Q: What is the target, and where does the binder sit?

A: It is a xylose isomerase domain TIM barrel protein from Fervidobacterium, possibly one domain of a larger chain. The site is mostly loops, with some helical surface, and the binder is a nanobody. All structures and effects on binding described here are computed estimates, untested by experiment.

Q: Here is the target sequence: MKRAERQLIGTTSWLVPGTYYENARLVAQLVDFVELLVYTWDSDTFDLFEREIGKLRTLSENYGLKYSIHLPTDSLKNVGSVLNYFDGKLPVVNYVLHPYDGEEFYDLLNGDFGGRISVENLKEKVVNFKRTVFDIGHHLLGVKVDDAFLSNVVELHVMGIENGKDHRKLNLETLEQMYSILGDRMYEIEYVCFEIFDLNDLIDSLKLWKAFKKVKLYAR

And here is the starting nanobody: QVQLQESGGGLVQAGGSLRLSCAASGTNLEFKTAGWYRQAPGKERELVASIYPADRTDYADSVKGRFTISRDNAKNTVYLQMNSLKPEDTAVYYCAVALFNVRLTLSNVNYWGQGTQVTVSS

The predicted pose of the binder on its target:
């Protein structure tokens, strides 16, 4: 008897206008994880998380909700601060990191958090690592990833691409392009984060994701 | 230190157009909620338009279809394109920024511009 695959499905903390907790609360029973978009770390961000961290933990306790953290894009100092802040505070399944220039970036990847960090492809830059995040929008609209990058993918960033713009409601054309790149592995990748910024579009996209799986995997 | 520099106000005939700009320094508008409030003489300050991260927008009913809010992330600037202007649009217009992806309210605005006058003559 084969076990069902355990792919965790998530969305971001920008689904609706609201704070980290306000977004997570709305979807705590709809998704497996929320990717908290922590693009900078200043005293205001720290104060907000101090007010919300207990509530975020309560969502995990009540609904099994997990978290991913999108690490800061402004400095490696802020990346370090966020890593240290969230360590042990929430059930974090992945830390998503944009590539930085310089040796300090590789020092971070070789350090204590390296086994929990995943490096995302950007429209302008691709850096490989033993754990990667594949963003279909960045790939289709920018620099293409290679097979080495794809072999290390642990998280997908999924959205529809429409009229040259990403972050749209998922559509069949984007799904077919993802399938041509990943094949059946598309449904084997551990984490799938829907980067879609509307609740109804997210719900429709989750349904389409499931329907496409049935067509590609079960009808064969 | 955050500064919001507004420009583009002035006197215009009814039916005309203006574009307001709000250039920010000391903060990155890409990841924050920005918007425009207006205040007519003797009235309370009211929200006109909001722009959120990832370009979601909201408008007051009185300006829908006539006003468009937009953002240029490379210039760290928010715009309000005002078309088909009416005398009742006459007000001081204020740029507003909240620190996070939140709805603008008077209590959660973190930074205000100094205001720019828009006067629409009949």
């Amino acid at each position: 008897m084969k076990r069902a695959e355990r792919q965790l499905i998530g969305t971001t903390s920008w689904l609706v206008p609201g704070t980290y907790y306000e977004n997570a609360r709305l979807v705590a029973q709809l998704v497996d994880f929320v990717e908290l978009l922590v693009y900078t770390w200043d005293s205001d961000t720290f104060d907000l998380f101090e007010r919300e961290i207990g509530k975020l933990r309560t969502l995990s306790e009540n609904y099994g909700l997990k978290y991913s953290i999108h690490l800061p894009t402004d400095s490696l100092k802020n990346v370090g601060s966020v890593l240290n802040y969230f360590d042990g505070k929430l059930p974090v399944v992945n830390y998503v990191l944009h590539p930085y220039d310089g040796e300090e970036f590789y020092d971070l990847l070789n350090g204590d958090f390296g086994g929990r960090i995943s490096v995302e492809n950007l429209k302008e830059k691709v850096v490989n690592f033993k754990r990667t995040v594949f963003d279909i929008g960045h790939h289709l609209l920018g620099v293409k990833v290679d097979d080495a990058f794809l072999s290390n993918v642990v998280e997908l960033h999924v959205m529809g691409i429409e009229n040259g713009k990403d972050h749209r409601k998922l559509n069949l054309e984007t799904l077919e392009q993802m399938y041509s790149i990943l094949g059946d592995r598309m449904y084997e990748i551990e984490y799938v984060c829907f980067e879609i910024f509307d609740l109804n579009d997210l719900i429709d996209s989750l349904k389409l994701w499931k329907a496409f799986k049935k067509v590609k995997l079960y009808a064969r | 230190q955050v500064q919001l520099q507004e420009s583009g106000g002035g006197l215009v005939q009814a039916g005309g157009s203006l574009r307001l700009s709000c250039a920010a320094s000391g903060t990155n508008l890409e990841f924050k909620t920005a918007g425009w409030y207006r205040q007519a003489p003797g009235k309370e300050r009211e929200l006109v338009a909001s722009i959120y991260p990832a370009d979601r927008t909201d408008y007051a009913d009185s300006v829908k279809g006539r006003f468009t809010i937009s953002r240029d992330n490379a210039k760290n600037t928010v715009y309000l394109q005002m078309n088909s202007l009416k005398p009742e649009d006459t007000a001081v217009y204020y740029c507003a920024v909240a620190l996070f992806n939140v709805r603008l309210t008077l209590s959660n605005v973190n930074y205000w511009g100094q205001g720019t006058q828009v006067t629409v003559s009949s």

How do they meet?

A: Numbering runs sequentially along each chain, without an antibody scheme. In the binder's CDR1, F31 lies against the target's W14 and Y39. In CDR2, Y52 and R56 rest on the target's P17, P53 on W14 and A54 on F197. In CDR3, L99 and F100 cover the target's D44 area, N101 hydrogen-bonds to the backbone of V16 and G18, V102 touches G18, and R103 leans on P17. Every swap is in the binder, and each variant is compared with the baseline, the best design so far.

Q: What does R103L do?

A: It ranks worse. Arginine lies along the target's P17, whereas leucine only grazes it. Although leucine is hydrophobic, it probably lacks the reach to cover this proline.

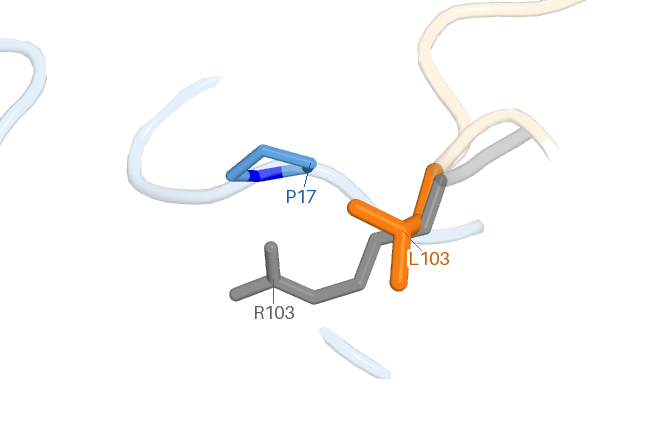
R103L beside the target's P17, with the old side chain in gray, the new one in orange and target residues in blue. The close-ups each come from a single predicted structure, whose polar contacts are dashed; the text counts only contacts that most of the models share.

Q: How about Y52G with V102T?

A: Predicted binding is greatly reduced. Glycine removes the ring that rested on the target's P17, while T102 keeps the contact with G18 and adds T19. The binder shifts, its F31 leaving the target's W14 and its K32 pairing with D42. Losing the ring is a plausible cause, but the swaps are not separated.

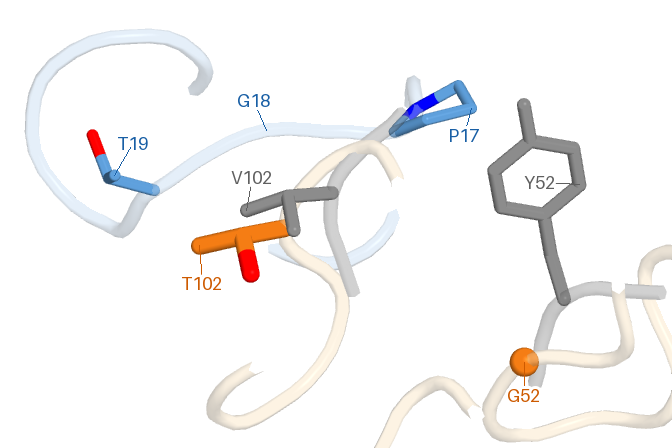
Y52G and V102T near the target's P17, G18 and T19.

Q: And R56A together with Y111H?

A: This variant ranks far worse. Alanine gives up arginine's contact with the target's P17, while H111 hydrogen-bonds to D44, which tyrosine only brushed. The binder moves, and its A54 comes off the target's F197. The new bond apparently cannot offset the losses.

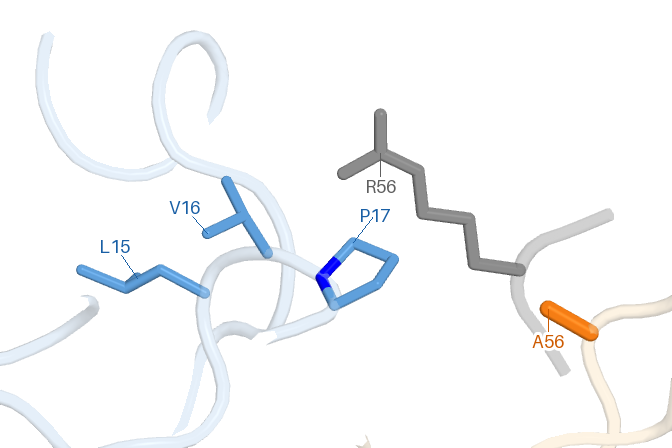
R56A beside the target's L15, V16 and P17.

Q: What happens with R56W and N101F?

A: The predicted effect is strongly negative. W56 trades the target's P17 for W14 and F197, and F101 ends up against L37 and Y39 as the binder repositions. Asparagine's hydrogen bonds to the target's loop backbone disappear. Phenylalanine has no amide to offer, so an anchor may be lost, though either swap could contribute.

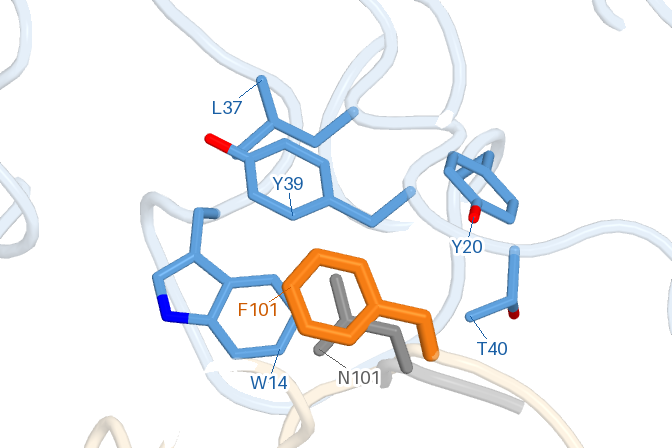
N101F with the target's W14, Y20, L37, Y39 and T40, the old binder overlaid on the new pose.

Q: What about Y52K plus Y111F?

A: The pair ranks much worse, and the binder cannot be placed reliably. Lysine replaces the flat ring on the target's P17 with a flexible, charged chain, and phenylalanine removes a hydroxyl near D44. The new contacts are too uncertain to interpret.

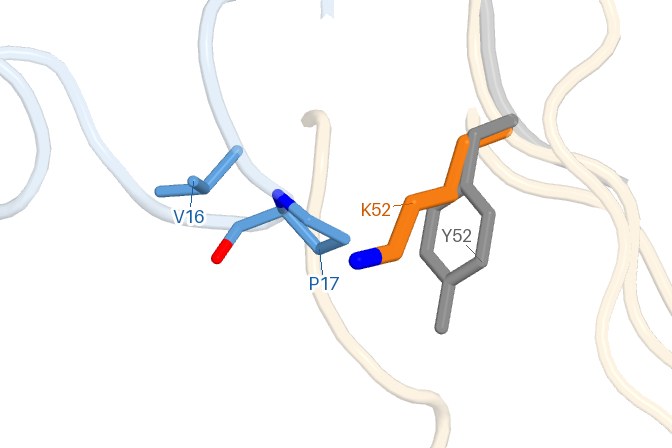
Y52K near the target's V16 and P17, with the variant overlaid on the earlier pose.

Q: And Y52W with V102Y?

A: These swaps are predicted to be very harmful. Both add bulk where the old residues met the target's P17 and G18. Crowding is possible, but no dependable binding arrangement emerges to confirm it.

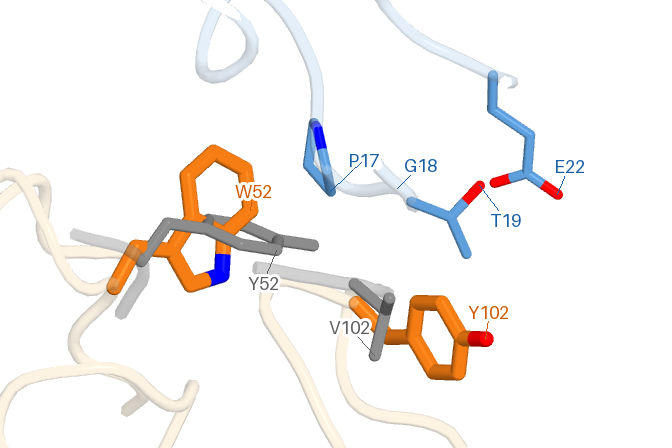
Y52W and V102Y near the target's P17, G18, T19 and E22.

Q: What does K32R do?

A: Predicted binding is improved, and this becomes the baseline. Lysine had no lasting contact, but arginine forms salt bridges with the target's D42 and D44. Its longer reach and broad guanidinium group probably let it span these acids. Nearby, the binder's F31 exchanges the target's W14 for T40 and D74, L99 gains L48, and F100 leaves D44 and T45.

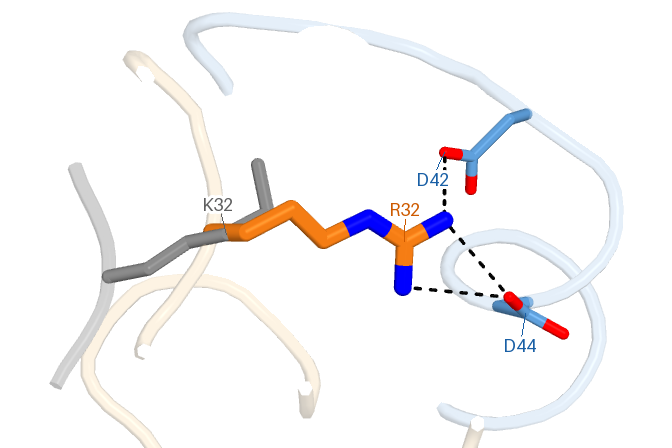
K32R beside the target's D42 and D44.

Q: How does Y52R with L99R fare?

A: It is predicted to destabilize the complex greatly. R52 still touches the target's P17. R99 forms a salt bridge with D44, but loses leucine's contact with L48 and comes close to the target's positive R51. The binder shifts, and its R56 leaves P17. Charge repulsion may contribute, as may the missing tyrosine ring.

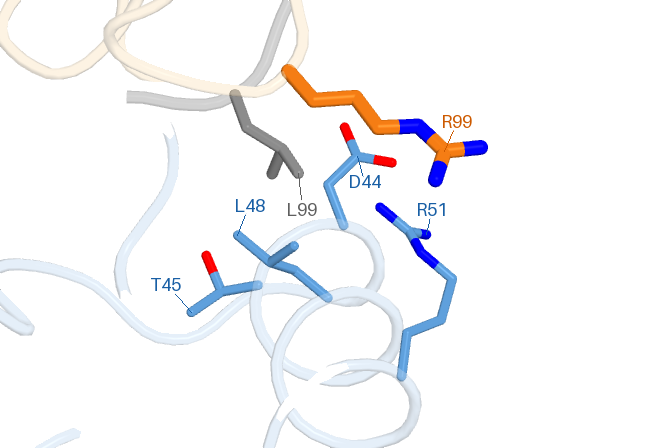
L99R among the target's D44, T45, L48 and R51.

Q: What about R103E and Y111F?

A: The variant ranks worse. In this baseline, R103 both rests on the target's P17 and hydrogen-bonds to its backbone, and Y111 hydrogen-bonds to D44. Glutamate cannot donate that bond and scarcely reaches P17, while phenylalanine lacks the hydroxyl for D44. The binder's R32 also lets go of D44, so either side of the interface could account for the decline.

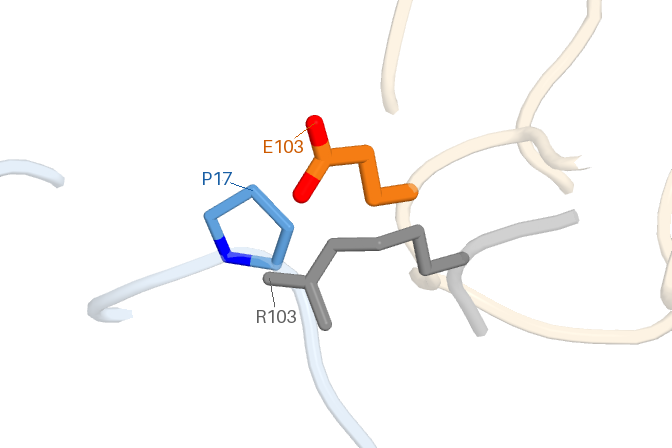
R103E beside the target's P17.

Q: And D58N with F100N?

A: The predicted effect is positive, and both swaps join the baseline. Position 58 has no stable target contact before or after. F100 had settled against the target's W14 and Y39, whereas N100 only skims W14 and G18. The contacts do not explain the gain. Removing a negative charge near an acidic site or relieving bulk might help, but neither swap is tested alone.

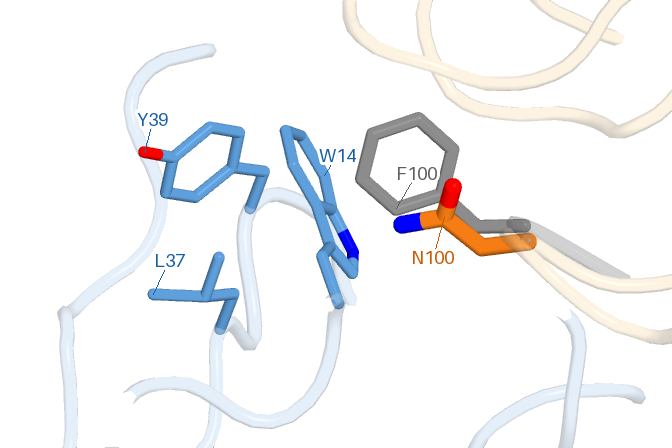
F100N near the target's W14, L37 and Y39.

Q: What does A54D do?

A: Predicted binding is reduced. Aspartate keeps alanine's contact with the target's F197 and adds W14. Placing a carboxylate against these aromatic rings probably costs it water without supplying a charged partner.

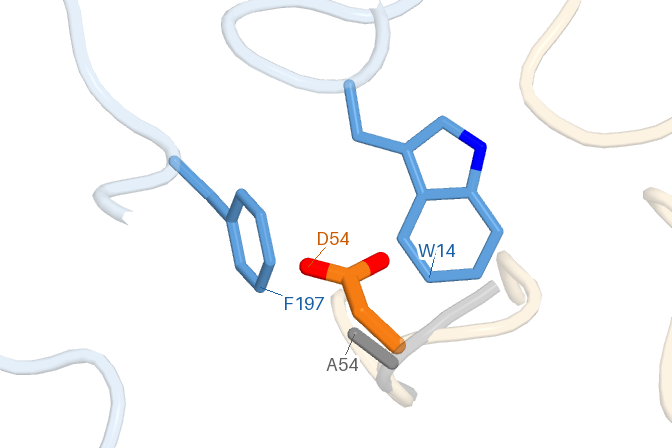
A54D beside the target's W14 and F197.

Q: How about R32Q with Y52W?

A: This ranks far worse, with no trustworthy placement of the binder. Glutamine removes the charge that paired with the target's D42 and D44, and tryptophan enlarges the ring that sat on P17. Either could be responsible.

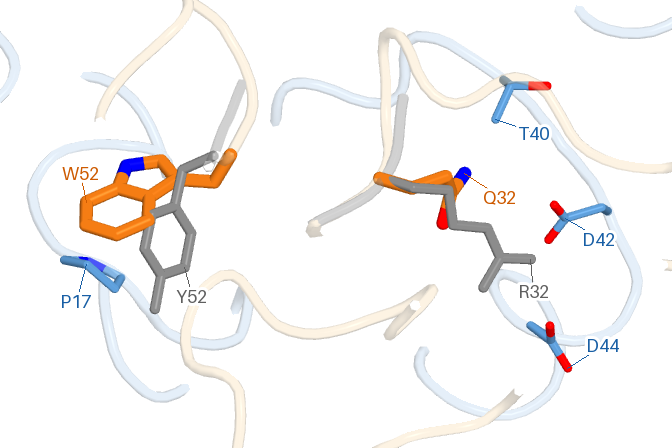
R32Q and Y52W near the target's P17, T40, D42 and D44, with the variant overlaid on the earlier pose.

Q: And R32I plus V102T?

A: The predicted effect is sharply negative, and the binder's position is again uncertain. Isoleucine cannot form arginine's salt bridges. Threonine keeps valine's shape but adds polarity at a position now touching the target's T19. The lost charge seems the likelier cause, though this pairing cannot establish that.

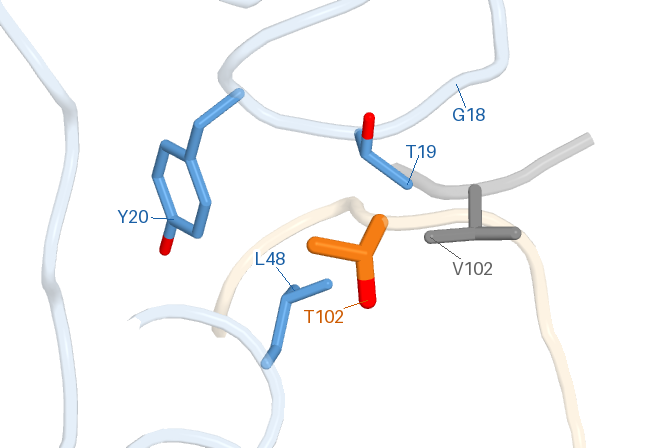
V102T near the target's G18, T19, Y20 and L48.

Q: What happens with A54L and L99V?

A: Together they are predicted to stabilize the complex, and both are carried forward. L54 keeps the target's F197 and extends to H167, offering nonpolar surface where aspartate offered charge. The smaller V99 retains D44 and L48, while the binder's N110 and Y111 now press against D44. Fuller coverage at 54 and extra room at 99 could each contribute.

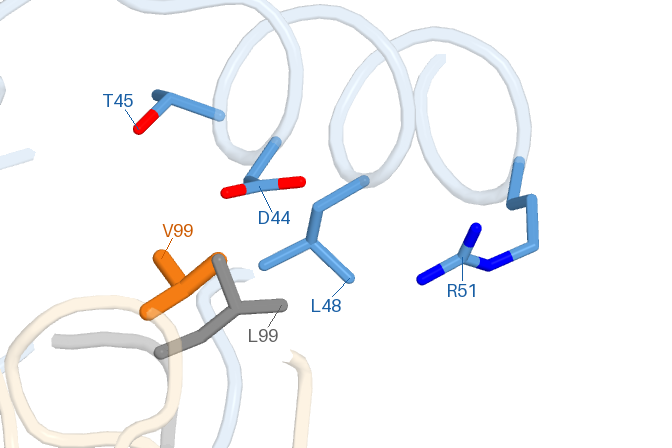
L99V among the target's D44, T45, L48 and R51.

Q: What about R32M on its own?

A: Predicted binding is greatly reduced. Methionine is long but uncharged, and holds neither the target's D42 nor D44. The binder's F31 also loses D74, and its N110 loses D44. New contacts with the target's W14 do not compensate. This single swap suggests that length without charge is insufficient here.

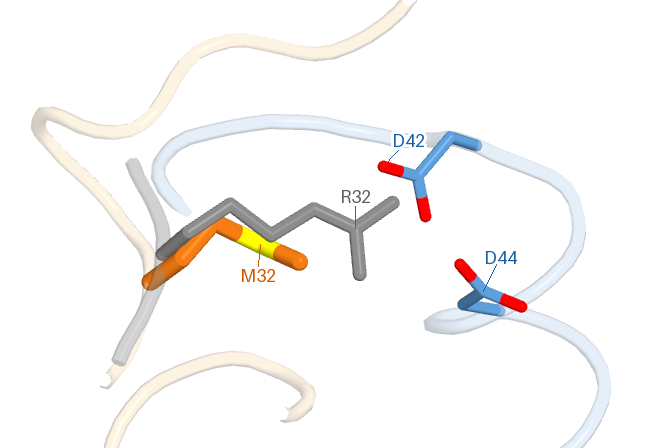
R32M beside the target's D42 and D44.

Q: And V102P?

A: It is predicted to be very harmful. Valine sat against the target's T19, while proline makes only glancing contact with P17, G18 and T19. The binder's N100 picks up the target's Y20, but N101 loses hydrogen bonds to the backbone of S13 and G18. Proline's constrained backbone probably disturbs the placement of its neighbor.

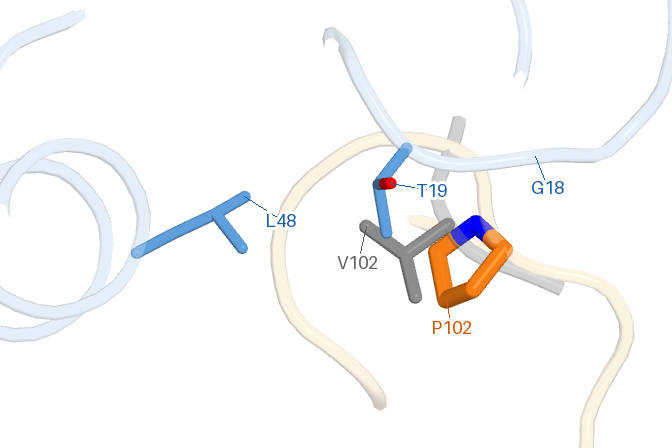
V102P near the target's G18, T19 and L48.

Q: How does R32K with L54F fare?

A: It ranks worse. Lysine keeps the salt bridge to the target's D42 but loses D44. F54 adds W14 and Y39 to leucine's contacts with H167 and F197. Meanwhile, the binder's F31 leaves the target's T40 and D74, and N101 loses its bond to S13. The earlier K32R result points toward lysine as a cause, so phenylalanine's own effect remains unclear.

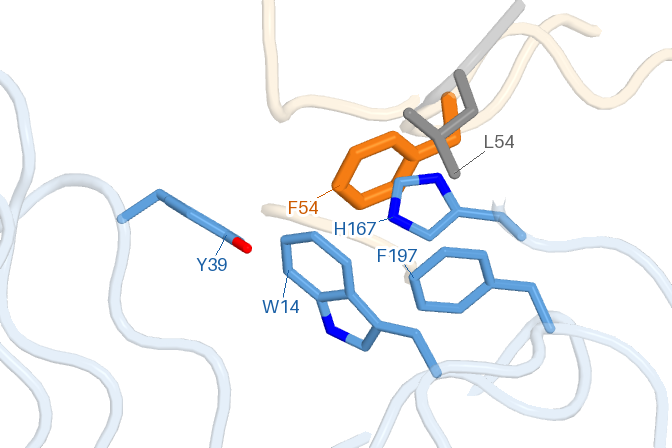
L54F among the target's W14, Y39, H167 and F197.

Q: Which design is best overall?

A: The one carrying K32R, A54L, D58N, L99V and F100N. It ranks far better than the start, and its interface is modeled with confidence.

Its sequence is: QVQLQESGGGLVQAGGSLRLSCAASGTNLEFRTAGWYRQAPGKERELVASIYPLDRTNYADSVKGRFTISRDNAKNTVYLQMNSLKPEDTAVYYCAVAVNNVRLTLSNVNYWGQGTQVTVSS

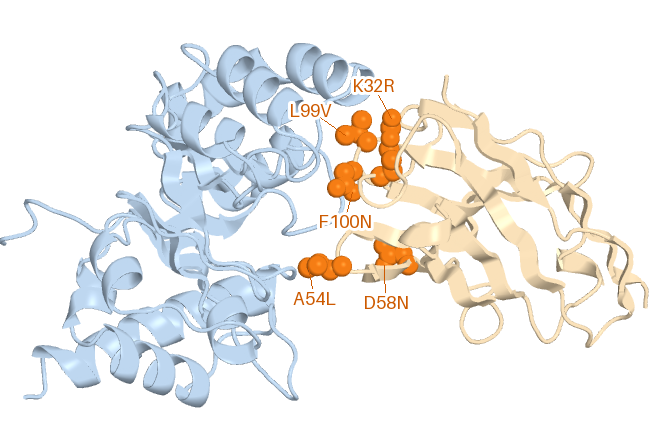
The whole final complex, with the target in pale blue, the binder in pale orange and side chains that differ from the start as orange spheres.

Q: What does this target want from a binder?

A: The predictions favor arginine at binder position 32, spanning the target's D42 and D44, with Y111 hydrogen-bonding to D44 and F31 resting on Y39, T40 and D74. They favor nonpolar side chains such as leucine at 54, against the target's H167 and F197, and valine at 99, against D44 and L48, although these were introduced together.

Along the target's loop from S13 to T19, they favor N101 for backbone hydrogen bonds, V102 against T19, R56 bonding to the W14 backbone, and Y52 and R103 covering P17. Support for Y52, R56 and Y111 is less direct, because they were only changed alongside other positions. The binder's N58 and N100 are favored as a pair, for unclear reasons.

The predictions argue against removing the charge at 32, putting an acid at 54, proline at 102 or a shorter side chain at 103, and possibly against a positive charge at 99 near the target's R51. Added contacts are not predicted to help when they come at the expense of the salt bridges or the hydrogen bonds to the target's backbone.